# Fitting a minibinder to a HindI endonuclease subunit-like domain

How do you cover a surface of aromatic and aliphatic side chains while accommodating the charges scattered among them? That is the problem at this largely helical site on the target, a Type I restriction enzyme HindI endonuclease subunit-like C-terminal domain-containing protein.

Target sequence: MLGQKSAIRPGSIFNRQGGSLFNQRQHNIDFDKLREEFKQTTYKNIEIADLRGFLERKVAQMLAANKTRSDFAQRLREIIDRYNSGGSATEDYHEELMLYLEALSSEAERHTQEGLSEDELELFDLLKKENMTIEENQKVKLAAKSLLIRLLEGQPKVLVQDWFKDGQSKRVVRTTVEQVLHSNLPDSYDRVTFKEKCDNVFELIVGYASEGRKWAA

Starting 70-residue minibinder: MTFEELEKIYDALLEDFEEFVKEHPSEESKKFLILMRYAKEAFEETDSDDLAKFALIYSFNRFEELLEAQ

A model of the two together, with the target as the first chain:
């Protein structure tokens, strides 16, 4: 068996030492015994209300930091509602929560993976379209960065005090958004898509500023 | 098992999986590593024996599956 088609698991971690799943010297834990204990169905009865509560808090924090994450809050609500209505078994519910945790954790890391700050990522998410090439993706990232810089550090100053309360000041911000996006978005953005992106960005910025949060000045 | 014992076992499993990801990097293994770290944050914030036990069982089973796929 061993010589040709052995299922000997490789690696130092789980079954490095000829049948043992674990290097006992390093961890002093008998995982084979632990696994047999876990094969019983007792974990099926484990109450994981704490996981739900943690996820609800985390998604609320992440949505407060980036309004484009509303789908995450909706997805969690759907998982919980399905379970509460009897539409999923407890084991399926636990699996759905763990998959949701994976998705949420990946989203928390995404700005680092994309090389963007959280604020830049939020703008990028509004600006991107479906089926972008690698080159288009980079241009849209640069557009998000350019927009952030122009709005926060541009000369003359764009985000003047209480700009969202004054029609002329609002027009200056809107025109600035249009100019930056016109100069930086890929040529593949047609006139309709371009207008939509400008509308979405402007509405986001006005919304935050009116709440006394980001973009207020 | 106590929460402290569960946490110690989970840390050992996490350390071993970190080595697995270094030796066998993949999209799947990297995503699971992130999941394991976030699950640890969850059971630590809640001090929940039940959540720690569930996270340990889930992670142990998943790690075994990934090893067999090698």
């Amino acid at each position: 068996m061993l010589g040709q088609k052995s299922a000997i698991r490789p690696g130092s971690i789980f079954n490095r030492q000829g049948g043992s799943l674990f290097n006992q010297r390093q961890h002093n834990i008998d995982f084979d015994k632990l696994r047999e204990e876990f094969k019983q169905t007792t974990y099926k009865n484990i109450e994981i209300a704490d996981l739900r509560g943690f996820l609800e808090r985390k998604v609320a924090q992440m949505l407060a930091a980036n309004k484009t994450r509303s789908d995450f809050a909706q997805r969690l609500r759907e998982i919980i509602d399905r379970y509460n209505s009897g539409g999923s078994a407890t084991e399926d519910y636990h699996e759905e929560l763990m998959l949701y945790l994976e998705a949420l954790s990946s989203e928390a890391e995404r700005h680092t993976q994309e090389g963007l700050s959280e604020d830049e990522l939020e703008l990028f998410d509004l600006l991107k379209k479906e089926n972008m090439t690698i080159e288009e993706n980079q241009k849209v990232k640069l557009a998000a960065k350019s927009l952030l810089i122009r709005l926060l550090e541009g000369q003359p100053k764009v985000l003047v005090q209480d700009w969202f309360k004054d029609g002329q000041s609002k027009r200056v911000v809107r025109t600035t958004v249009e100019q930056v996006l016109h100069s930086n978005l890929p040529d593949s953005y047609d006139r309709v898509t371009f207008k939509e992106k400008c509308d979405n960005v402007f509405e986001l910025i006005v919304g935050y500023a009116s709440e006394g949060r980001k973009w207020a000045a | 098992m106590t929460f402290e014992e569960l946490e110690k076992i989970y840390d050992a499993l996490l350390e071993d999986f970190e080595e697995f990801v270094k030796e066998h990097p993949s999209e799947e293994s990297k995503k699971f590593l992130i999941l394991m770290r976030y699950a640890k944050e969850a059971f630590e914030e809640t001090d929940s024996d039940d959540l720690a036990k569930f996270a340990l069982i889930y992670s142990f089973n998943r790690f075994e599956e990934l090893l067999e796929a090698q």

Every structure and binding outcome here comes from prediction rather than measurement. Each variant makes one change to the reference, meaning the best binder so far.

## 1. L35->F

Against the target, L35->F is predicted to perform better than the starting design. In binder helix 2, leucine rests against target L101 and E102. Phenylalanine keeps both and also reaches target M98.

The binder shifts, bringing its F32 and Y58 onto target E102, the latter with a hydrogen bond, while binder L51 leaves target D50. The larger ring plausibly covers the hydrophobic surface more fully. F35 is carried forward.

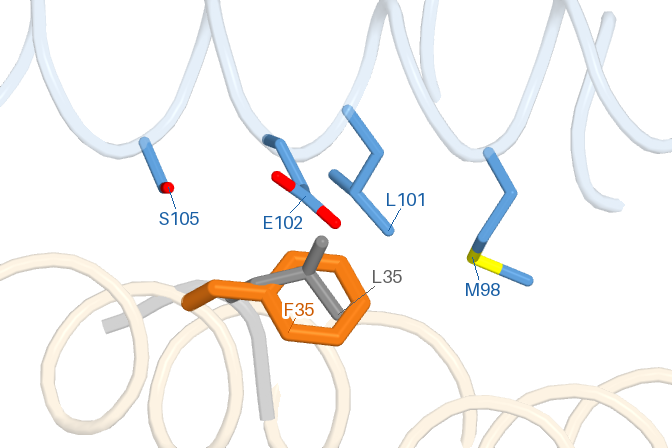
L35->F beside target M98, L101, E102 and S105, with the old side chain gray, the new one orange and target residues blue. In every panel, a dashed line is a polar contact in that particular model; a bond that most other predictions lack is treated as absent in the text.

## 2. S48->K

Predicted binding strength for S48->K is lower than for the reference. This binder loop serine hydrogen-bonds to target D50. Lysine still touches the aspartate but loses the bond and forms no salt bridge. The pose also moves, separating the binder's own D50 from target I46. A short hydroxyl seems to fit here better than a long, flexible cation, so S48 stays.

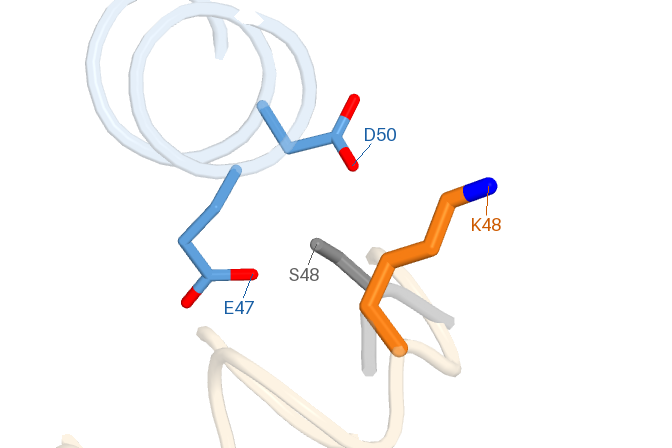
S48->K with target E47 and D50.

## 3. L51->Q

The computed interface for L51->Q is far worse than the reference's. The binder's leucine, in helix 3, sits against target L51, whereas glutamine only grazes target E47, I48, L51 and H94.

As the binder moves, its S48 and D50 lose their contacts with target D50 and I46, although its A12 gains target F22. The likely cost is putting a polar amide where hydrocarbon packs well. Leucine stays.

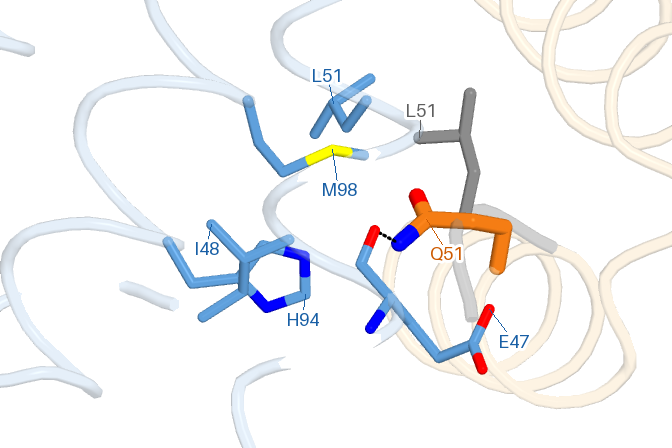
L51->Q among target E47, I48, L51, H94 and M98.

## 4. Y38->M

For Y38->M, we'd expect stronger binding than the reference's. Tyrosine in binder helix 2 lies against target L101, L104, S105 and A108. Methionine keeps L101 and S105, and trades the others for target F54 and K58. Its flexible, nonpolar chain may bridge these two stretches of the target more comfortably than a rigid ring. M38 joins the reference.

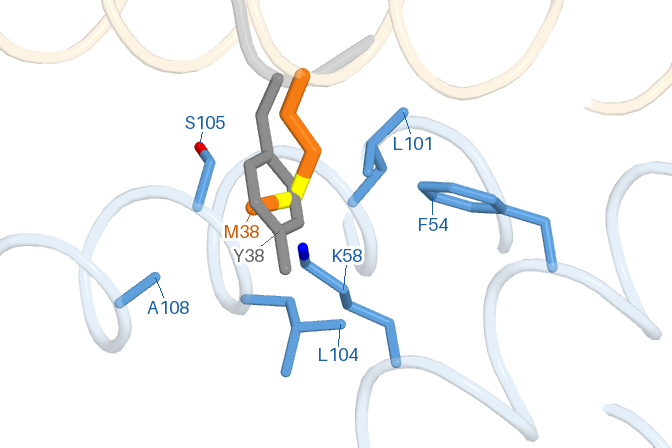
Y38->M with target F54, K58, L101, L104, S105 and A108.

## 5. A42->D

The thing to know about A42->D is that it greatly weakens the predicted interaction. Alanine in binder helix 2 sits against the ring of target F54. The aspartate variant cannot be placed reliably, so its contacts are unknown. Forcing a larger, charged group against an aromatic surface, away from water, is a plausible cause. Alanine stays.

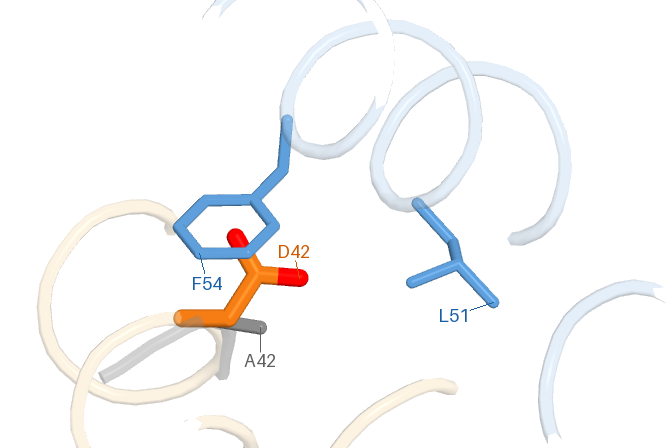
A42->D laid onto the reference pose, beside target L51 and F54.

## 6. F32->W

In the model, F32->W performs far worse against the target than the reference. Both rings touch target E102 from binder helix 2. The pose changes, with binder M38 gaining target L104 and binder F54 losing target H94. The bulkier indole may disturb the fit, but these contacts do not explain so large a drop. F32 stays.

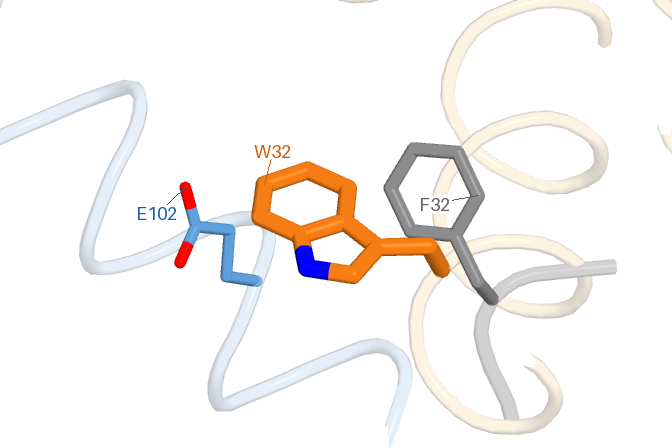
F32->W next to target E102.

## 7. E45->P

Modelled binding for E45->P is far weaker than for the reference. Glutamate in binder helix 2 leans on target F54 and forms a salt bridge with target R57. With proline, no trustworthy pose emerges. Proline removes the charge, but it also lacks the backbone NH that helical hydrogen bonding uses, so it may distort the helix. The change is dropped.

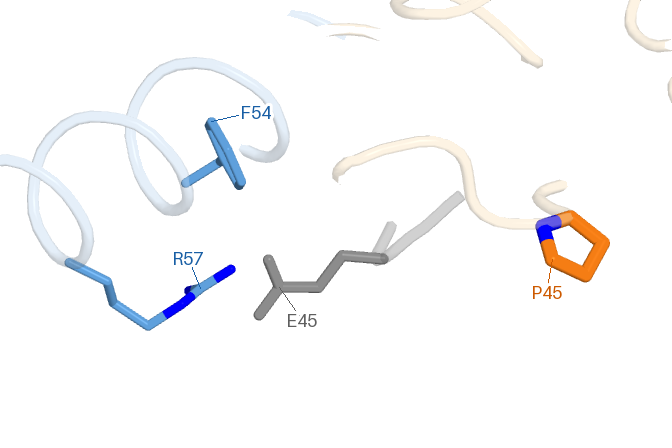
E45->P laid onto the reference pose, with target F54 and R57.

## 8. F54->Y

The predicted interface for F54->Y is better than the reference's. Phenylalanine in binder helix 3 contacts target F38, H94 and M98. Tyrosine keeps H94 and M98 and exchanges F38 for the target's loop residues I46 and I48.

In the shifted pose, binder L51, K53 and F60 gain target I48, I46 and F38 respectively, while binder R62 loses its salt bridge to target E102. No hydrogen bond appears for the new hydroxyl, so better seating against the loop is the likelier explanation. Y54 is carried forward.

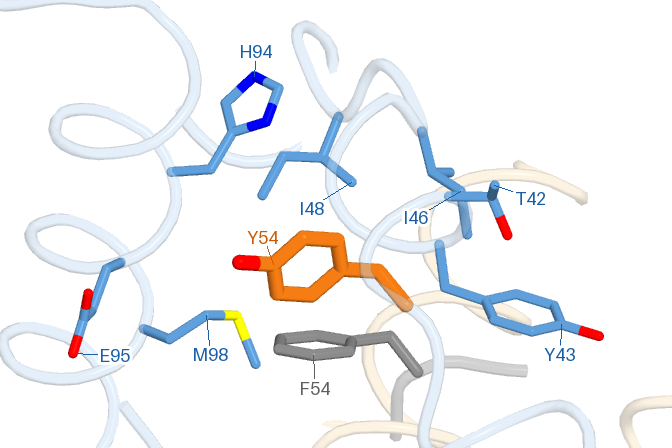
F54->Y among target Y43, I46, I48, H94 and M98.

## 9. E45->V

For E45->V, we'd expect binding on par with the reference's. Valine keeps the contact with target F54 but gives up the salt bridge to target R57. That bridge therefore looks dispensable, which suggests that proline's trouble at this position comes from the backbone. With nothing gained, E45 stays.

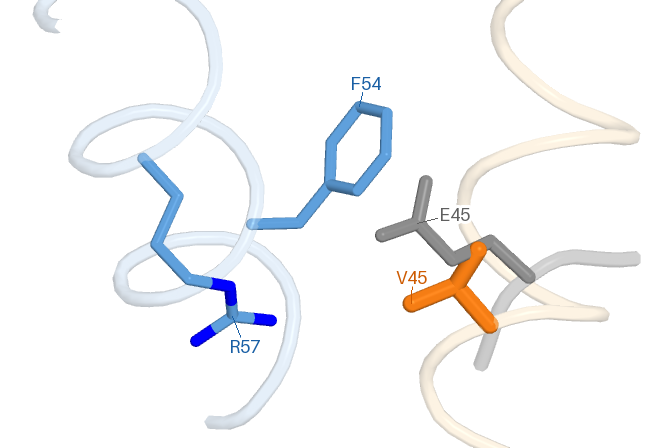
E45->V with target F54 and R57.

## 10. D16->K

D16->K leaves the predicted strength of the interaction about where it is. Aspartate in binder helix 1 touches target F14. Lysine reaches target Q26 and F31 instead, and binder L67 picks up target I13. The position apparently tolerates either charge, and the reference keeps D16.

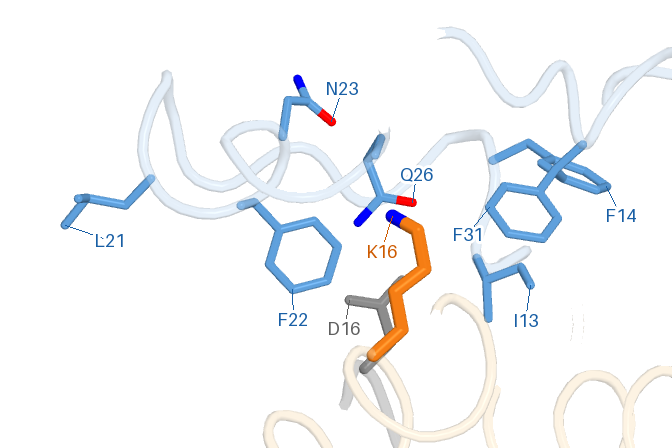
D16->K near target I13, F14, Q26 and F31.

## 11. N61->K

Against the target, N61->K is predicted to perform on par with the reference. Asparagine in binder helix 3 has no consistent partner, while lysine hydrogen-bonds to the backbone of target T41. Binder R62 regains its salt bridge with target E102, and binder S48 leaves target D50. The new polar contacts may only repay the cost of displacing water. N61 stays.

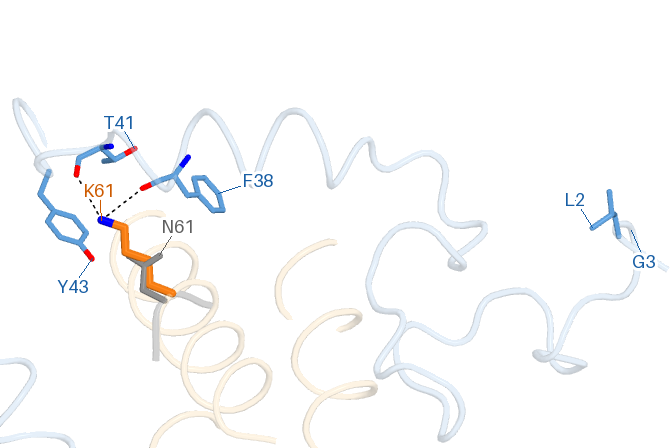
N61->K near target F38, T41 and Y43.

## 12. E68->K

Computed binding strength for E68->K seems level with the reference. Neither side chain, near the end of binder helix 3, steadily engages the target. A shift in pose adds salt bridges from binder D16 and R62 to target R25 and E102, and brings binder L67 onto target I13. These additions appear to count for little, and E68 stays.

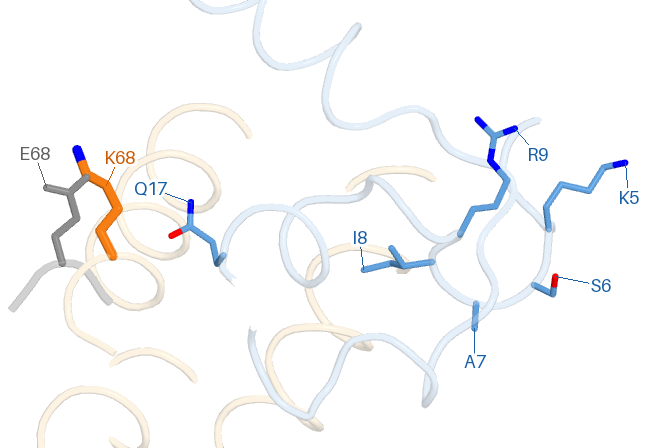
E68->K with target K5, S6, A7, I8, R9 and Q17.

## 13. A12->N

The modelled interface for A12->N is about as good as the reference's. Alanine in binder helix 1 makes no lasting contact, whereas asparagine meets target N28 and I29. The binder repositions so that its E15 and D16 hydrogen-bond to target N28, with D16 also touching target H27. Water may satisfy these polar groups equally well. A12 stays.

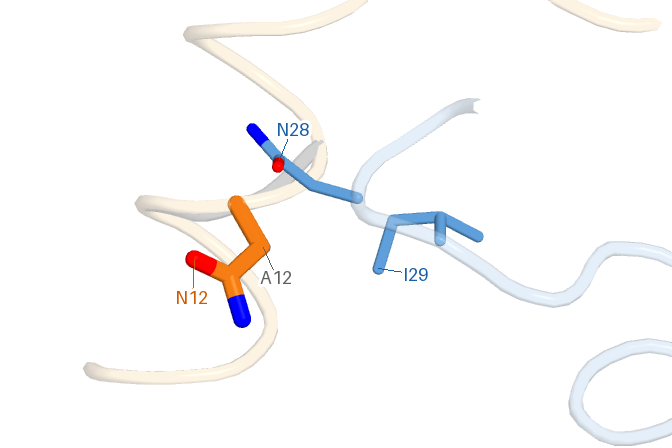
A12->N beside target N28 and I29, with the old binder laid onto the new pose.

## 14. A55->N

For A55->N, expected binding matches the reference's. Alanine in binder helix 3 only brushes target M98, and asparagine just skims M98 and L101. Binder S48 gains a hydrogen bond to target D50, while binder F32 and Y58 lose their packing against target E102. There is probably room for an amide here, but the change is not kept.

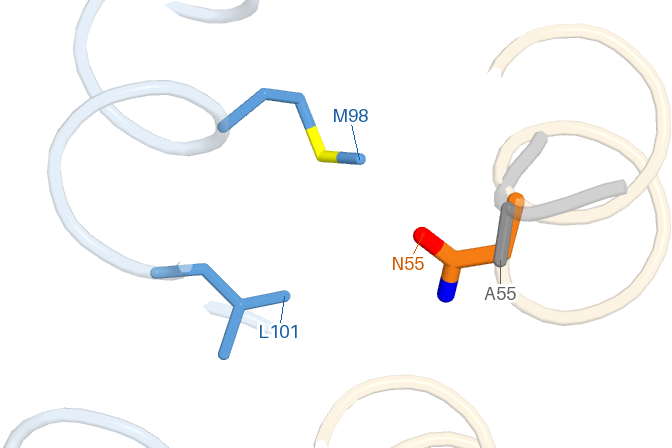
A55->N with target M98 and L101.

## 15. E19->L

The point about E19->L is that predicted binding hardly moves. Glutamate in binder helix 1 touches target I13, and leucine adds target F14. The contact may be too exposed for extra hydrocarbon to help. E19 stays.

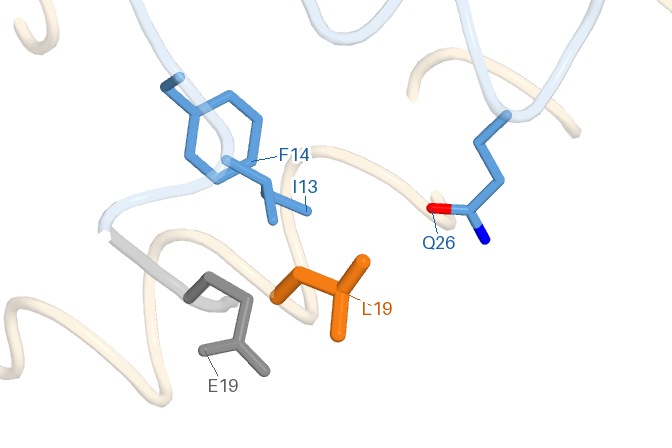
E19->L beside target I13, F14 and Q26.

## What this target wants

The best design combines L35->F, Y38->M and F54->Y. It is predicted to bind far better than the start, with a confidently modelled interface.

Final sequence: MTFEELEKIYDALLEDFEEFVKEHPSEESKKFLIFMRMAKEAFEETDSDDLAKYALIYSFNRFEELLEAQ

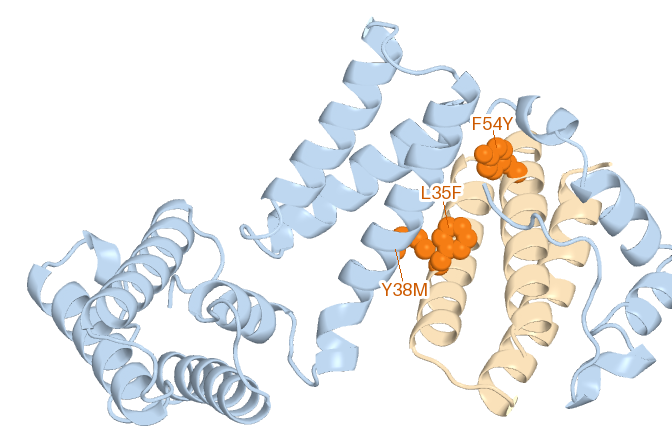
The final complex, with the target pale blue, the binder pale orange and the changed side chains as orange spheres.

The predictions favor well-fitted nonpolar packing from binder helices 2 and 3. On helix 2, that means an aromatic ring at 35 against target M98 and L101, a flexible methionine at 38, and a small alanine at 42 against target F54. On helix 3, it means leucine at 51 and tyrosine at 54, both beside target I48. Binder L56, I57 and F60 cover target F38, though no variant tests them.

The predictions argue against aspartate at binder position 42, glutamine at 51, proline at 45, tryptophan at 32 and lysine in place of the loop serine at 48. Positions 12, 16, 19, 55, 61 and 68 tolerate the changes tried, but added contacts there bring no clear predicted gain.